The target is a bacterial iron-sulfur cluster assembly protein.

Target sequence: MVDRESLNEIEKQVFDRVITVRDPEFGQTIGSRGLIDEVRVEGDTAYVTYHLTVPFCPDVFALYIGGEIRKKALEVPGIEKAVVRVSGHIHAEALNQKLQEGGG

Starting minibinder, 91 residues: SLERFRRVLSKLPPEERMQFRWMIRMVELMEEHNADPELIGEAKGVLMYIKRLFERGEPSREEVRRRIREAKRRMEALFEEFLERHFFGHR

Computed backbone of the complex, before any changes:
Amino acid sequence: MVDRESLNEIEKQVFDRVITVRDPEFGQTIGSRGLIDEVRVEGDTAYVTYHLTVPFCPDVFALYIGGEIRKKALEVPGIEKAVVRVSGHIHAEALNQKLQEGGG
Amino acid sequence: SLERFRRVLSKLPPEERMQFRWMIRMVELMEEHNADPELIGEAKGVLMYIKRLFERGEPSREEVRRRIREAKRRMEALFEEFLERHFFGHR
């Protein structure tokens, strides 16, 4: 879980946007469930790592959440690219290949 | 509204009920994001395929499992197409 107070200003903005993404299965925000594991910004690129409430949730829901995280990160002024990675899923490697294709 | 499909949930065994609930949720997400109407229509057709299983009496547990497995495979393919068009397919 990310310690928001350890983040710099632009990283806080990314964090505050990505935690609003809703888990499609449970309806709660991913921020309220503590699912964001890392937020880091280098230049114009945001790096976000997340995990899921359960490691066996459908792959497509994991991808949906990753896509929403990317979209929210790109809403932050100064962020032109978002690299999103999932951890802890039984199919994390395959999911991350798909997320890398969208995240650049 | 997807209410007609939610009424089917009580007719399904627990494992199939969870999978059908996920399928309904996938259609809701496609609607919330204004996905291609043809894609939404195909996805609703998958839900209808399961709903119609119960129109002619009570199906066997094996038949329910088989149809849910088929529907899941098709729905996930449709949802992945939505994700690619909406989030990832423009790399």

All structures and binding outcomes here were computed, and none was measured.

The first candidate combined W22Y, F79L and R91L, and by the model's reckoning it was a weaker binder than the starting design, our initial reference. On the binder's helix 2, tyrosine preserved tryptophan's contacts, including a hydrogen bond to the target's E25. On helix 4, L79 still touched the target's V60 and F61 but no longer reached Y64, a plausible though unisolated cause. Loop position 91 stayed off the interface.

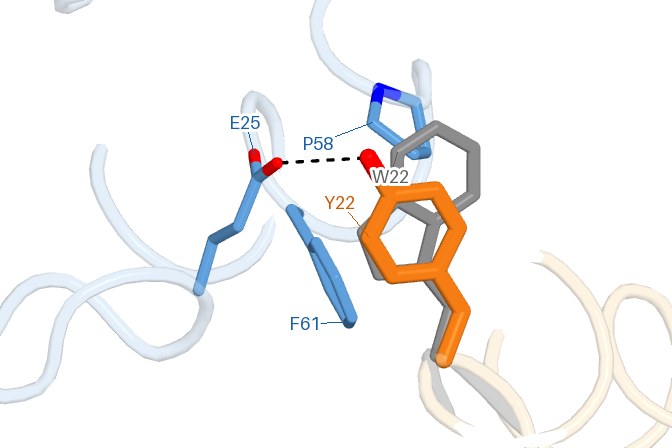
W22Y beside the target's E25, P58 and F61, with the old side chain in gray, the new in orange and target residues in blue. These views use one predicted model apiece and draw its polar contacts as dashes; the text follows the consensus of the predictions, so the two can differ.

For R25I with E84M, the predicted result was a gain in binding. Isoleucine gave up arginine's hydrogen bond to the backbone of the target's P24 but still rested against P24 and F61, nonpolar rings that may suit a hydrophobic partner. M84 added only a glancing contact with the target's L63. The pair became part of the new reference.

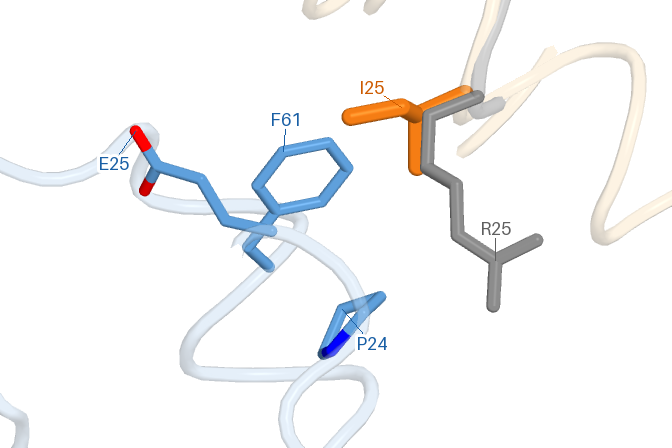
R25I near the target's P24, E25 and F61.

F88P made predicted binding about the same. Phenylalanine, on helix 4, had lain against the target's G67, L99 and G102, whereas proline made no lasting contact. The binder's M18 and W22 picked up the target's F56, which may have compensated. F88 stayed.

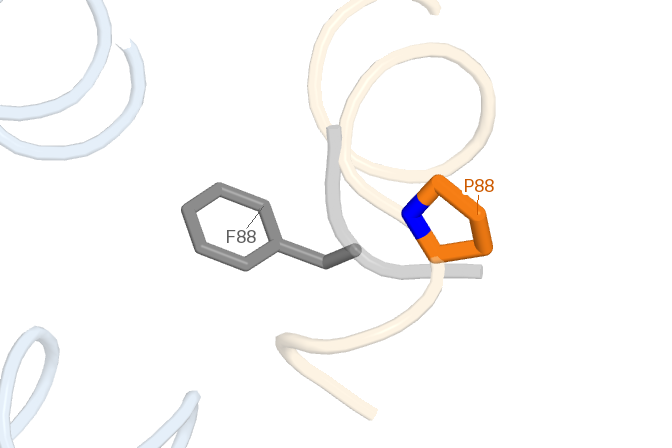
F88P, with the old binder laid onto the new pose.

The model judged L29F a weaker binder than the reference. This helix 2 position still touched the target's P24 and Y64, but the binder's I25 lost P24, and its H33 and F79 stopped packing against Y64. The larger ring may have crowded its neighbors.

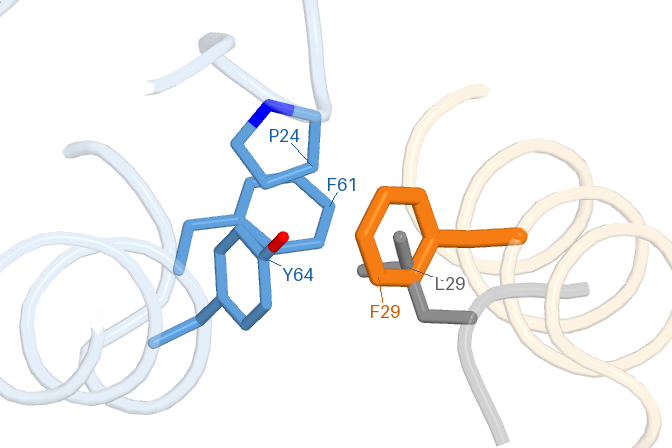
L29F beside the target's P24, F61 and Y64.

I25Y with M26L brought a large predicted loss. Tyrosine hydrogen-bonded to the target's backbone at P24 and E25 but left F61, while leucine lost methionine's hold on V60 and F61. The binder's W22 also let go of the target's E25. New hydrogen bonds apparently could not replace what was lost.

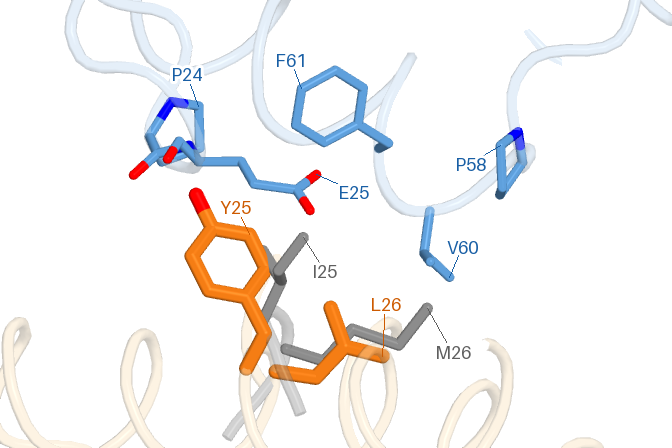
I25Y and M26L near the target's P24, E25, V60 and F61.

Together, L29K, E76K and F88L made modelled binding far weaker. K29 lost the target's P24, K76 touched F61 as well as V60, and L88 traded its predecessor's partners for L63. The binder also shifted on the target. Charge at the hydrophobic position 29 was one suspect among the three changes.

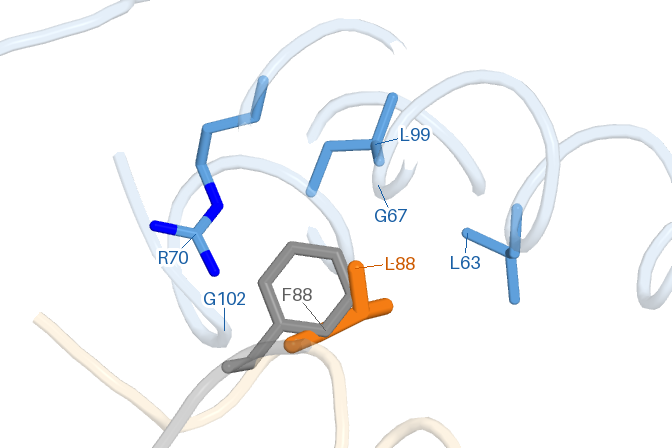
F88L near the target's L63, G67, L99 and G102.

F87S came out of the prediction as a weaker binder. The helix 4 phenylalanine had covered the target's Y64, G67 and E68, and its backbone had hydrogen-bonded to R70. Serine kept none of this. With no side chain, glycine leaves a flat spot on a helix, which a ring probably covers better than a small polar group.

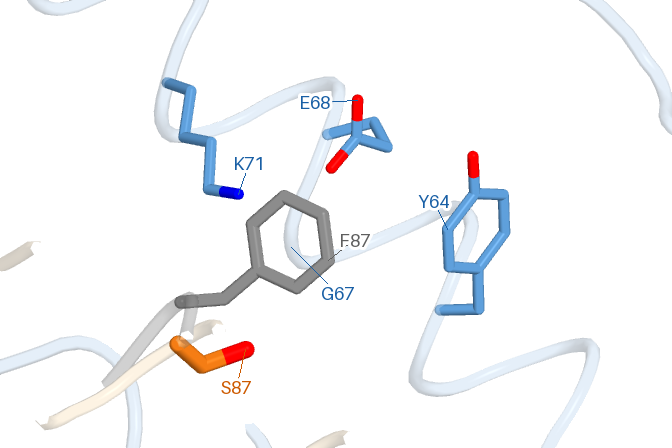
F87S opposite the target's Y64, G67, E68 and K71.

For L29I with F87Y, computed binding was at parity with the reference. Isoleucine retained the target's P24 and Y64, while tyrosine preserved the ring's packing and hydrogen-bonded to E68, though the backbone bond to R70 disappeared. Neither mutation was adopted here.

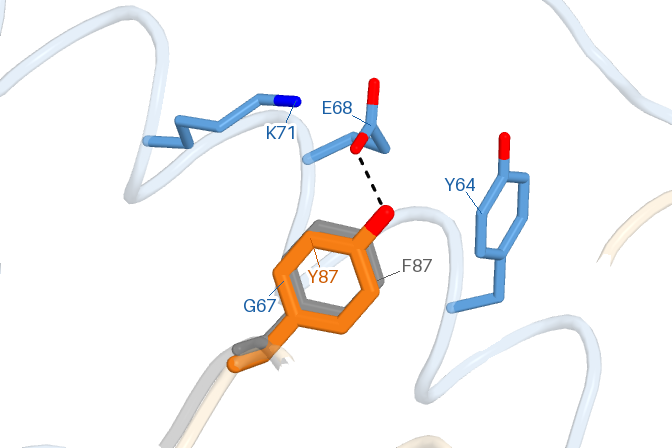
F87Y beside the target's Y64, G67, E68 and K71.

M84W left predicted binding essentially unchanged. Where methionine had grazed the target's L63, tryptophan reached E101 and G102. Extra contact near the end of the target's chain seemed to add little, and M84 remained.

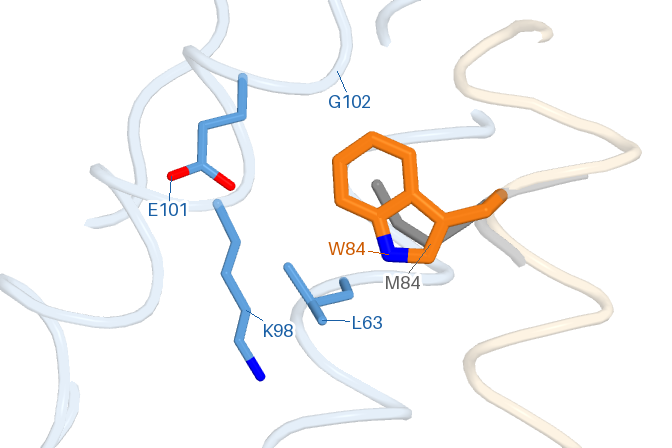
M84W near the target's L63, K98, E101 and G102.

By the model's reckoning, L83V was a stronger binder, and it became the reference. The shorter side chain on helix 4 gave up the target's V60 but kept L63 and Y64. Meanwhile, the binder's F82 reached Y64 and its F87 reached K71, suggesting that less bulk let the helix settle more snugly.

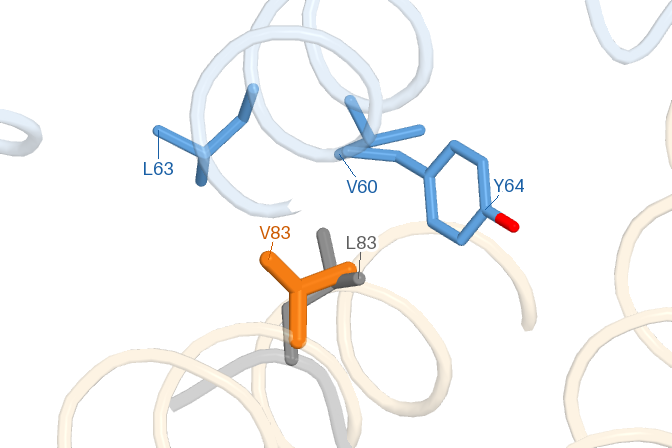
L83V facing the target's V60, L63 and Y64.

V83M produced a loss in predicted binding. Methionine regained the target's V60, but the binder's F79 lost F61, and its E80 stopped packing against L63 and K98. Like leucine, methionine may have been too long to let its neighbors sit well.

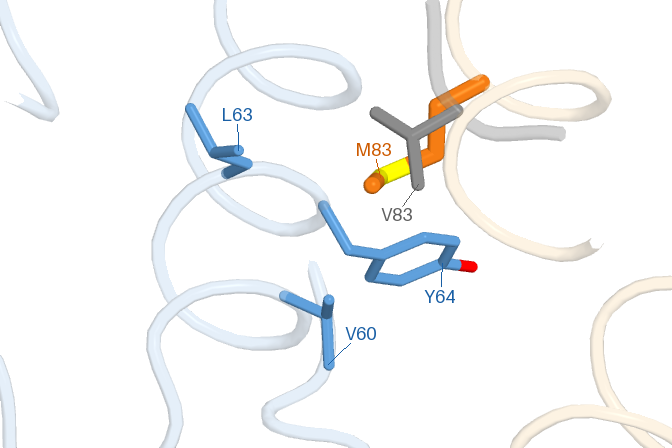
V83M facing the target's V60, L63 and Y64.

R21K, H33N and F87T made computed binding much weaker. K21 lost a faint contact with the target's E25. N33 kept a hydrogen bond to Y64 but lost the packing there and the bond to E68. T87 touched only G67 and E68, giving up Y64, K71 and R70. Removing that ring probably contributed, as F87S had suggested.

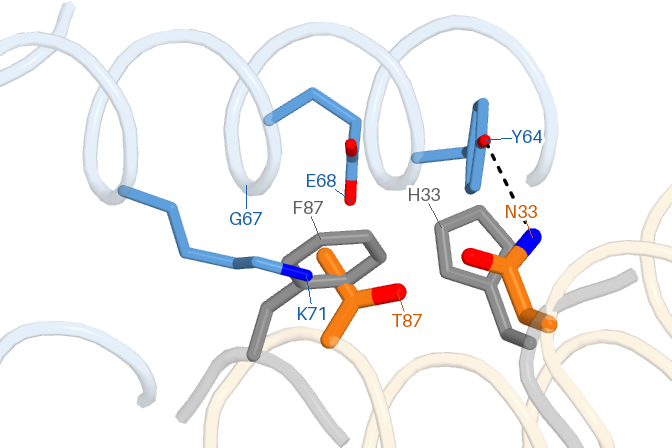
F87T and H33N near the target's Y64, G67, E68 and K71.

The candidate carrying M18L, L29I and F88R was predicted to bind less well than the reference. L18 only brushed the target's F56 and E25, I29 kept leucine's partners, and R88 lost the whole patch around G67, R70, L99 and G102. Because proline had been tolerated at 88, that vacancy alone was an incomplete explanation.

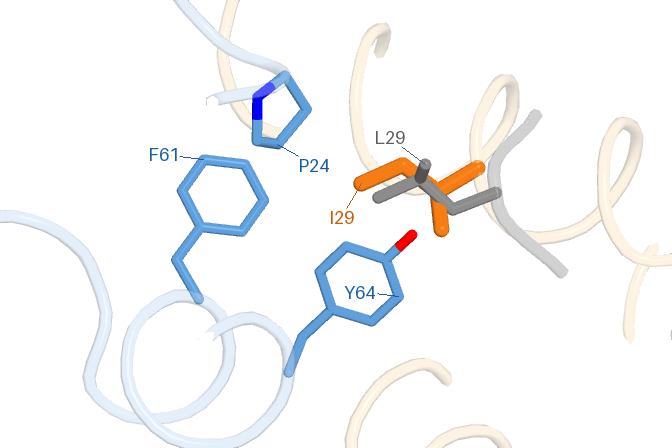
L29I beside the target's P24, F61 and Y64.

For W22H, A43G and F87Y, the modelled result was a gain, and all three entered the reference. Histidine held the target's E25 and F61, including the hydrogen bond to E25, while shedding F56, C57 and P58. G43, on helix 3, was away from the interface. Y87 added a hydrogen bond to the target's E68 and this time kept the backbone bond to R70. That looked favorable, but F87Y had brought no gain alongside L29I, so the credit remained unassigned.

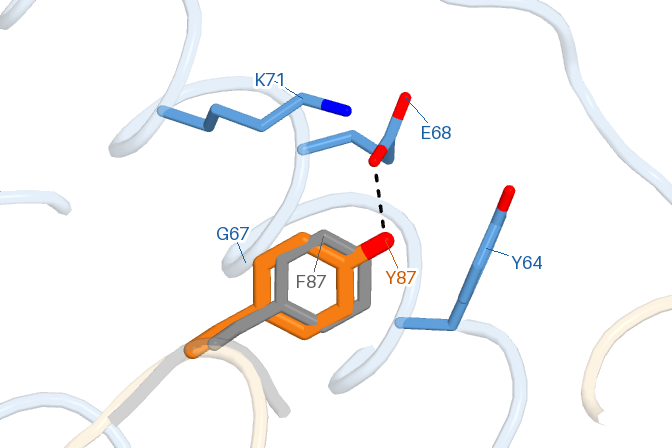
F87Y against the target's Y64, G67, E68 and K71.

F79K made predicted binding far weaker. Phenylalanine had spanned the target's V60, F61 and Y64, whereas lysine touched only V60, and the binder's E76 and E80 lost packing too. A flexible, charged side chain was probably a poor match for this hydrophobic patch.

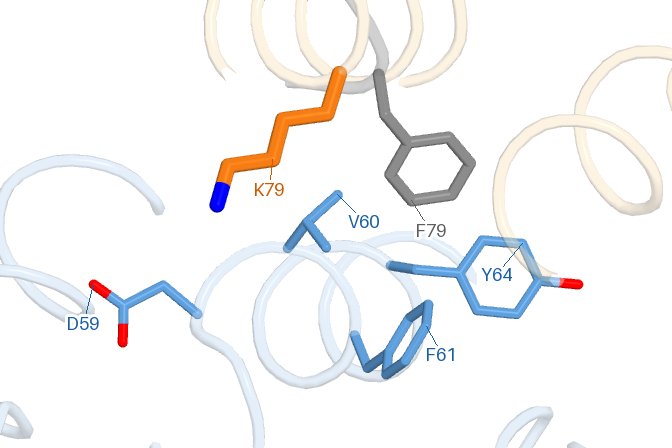
F79K near the target's V60, F61 and Y64.

The model rated E76F a weaker binder than the reference. The new helix 4 ring extended beyond the target's V60 to P58 and F61, but the binder's H22 and I25 both lost F61. It may simply have displaced helix 2 from a surface already in use.

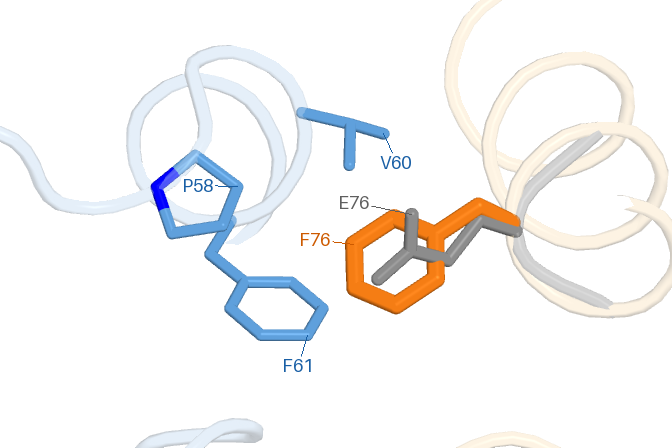
E76F near the target's P58, V60 and F61, with the old binder laid onto the new pose.

L29H, E80I and F88M gave predicted parity and were not carried forward. H29 kept the target's P24 and Y64. I80 sacrificed the salt bridge to K98 but added packing against V60, while M88 retained L99 and G102 and lost G67 and R70. Gains and losses may have cancelled.

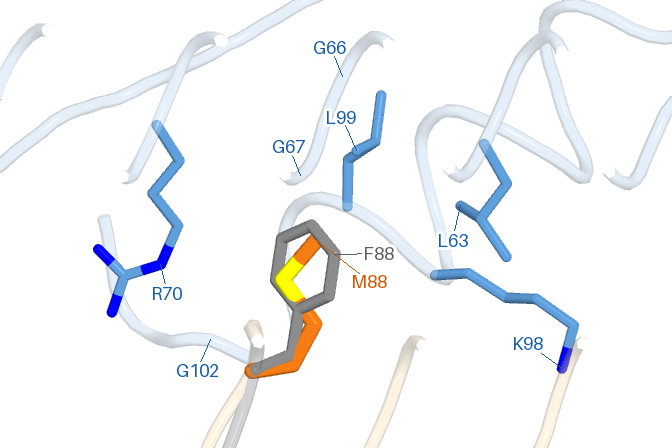
F88M near the target's G67, R70, L99 and G102.

L29F with F88Y made modelled binding much weaker. F29 extended to the target's R22, and Y88 hydrogen-bonded to the backbone of L63 and G67 but stopped packing on G67 and R70. The binder's I25 lost F61, and its M26 lost V60. L29F had already hurt by itself, so tyrosine's share was uncertain.

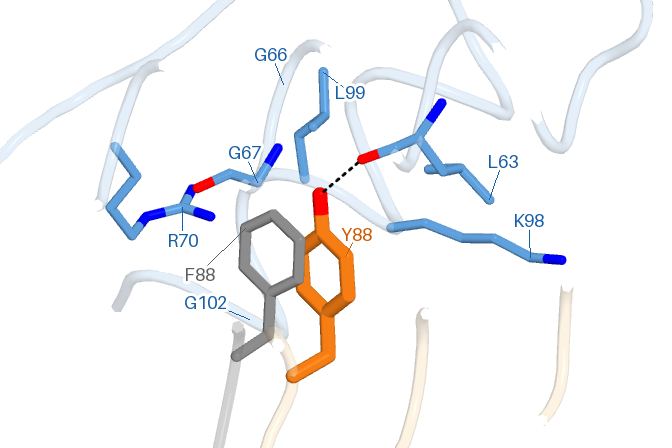
F88Y near the target's L63, G67, R70, L99 and G102.

The best design overall carried W22H, R25I, A43G, L83V, E84M and F87Y. It was predicted to bind far better than the start, with a confidently modelled interface.

Final sequence: SLERFRRVLSKLPPEERMQFRHMIIMVELMEEHNADPELIGEGKGVLMYIKRLFERGEPSREEVRRRIREAKRRMEALFEEFVMRHYFGHR

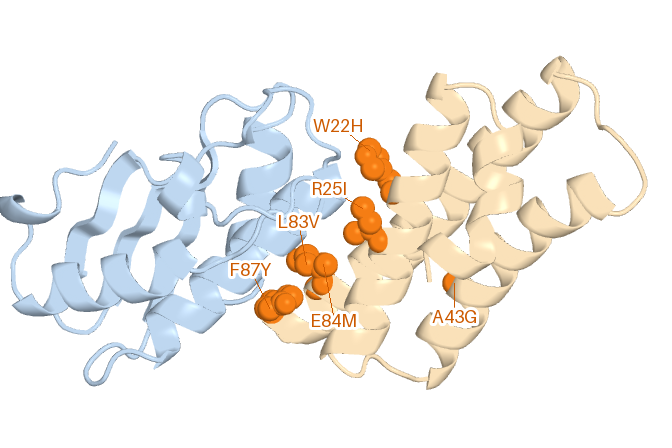
The final complex, with the target in pale blue, the binder in pale orange and changed side chains as orange spheres.

Against this target, the predictions favor hydrophobic coverage of P24, V60, F61, L63 and Y64 by the binder's helices 2 and 4. On helix 4, they favor phenylalanine at 79, a compact valine at 83, and phenylalanine or tyrosine at 87 to lie across the target's G67. On helix 2, the best design used I25, M26 and L29, with hydrogen bonds from H22 to the target's E25 and from H33 to its Y64, though only position 29 was tested alone. Binder positions 84 and 88 tolerated some very different side chains, and the salt bridge from E80 to the target's K98 appeared replaceable.

The predictions argue against lysine at binder position 79, small polar residues at 87, phenylalanine at 29 or 76, and longer side chains at 83. Added contacts often came at a neighbor's expense, so they favor side chains sized to let both helices stay seated on the target.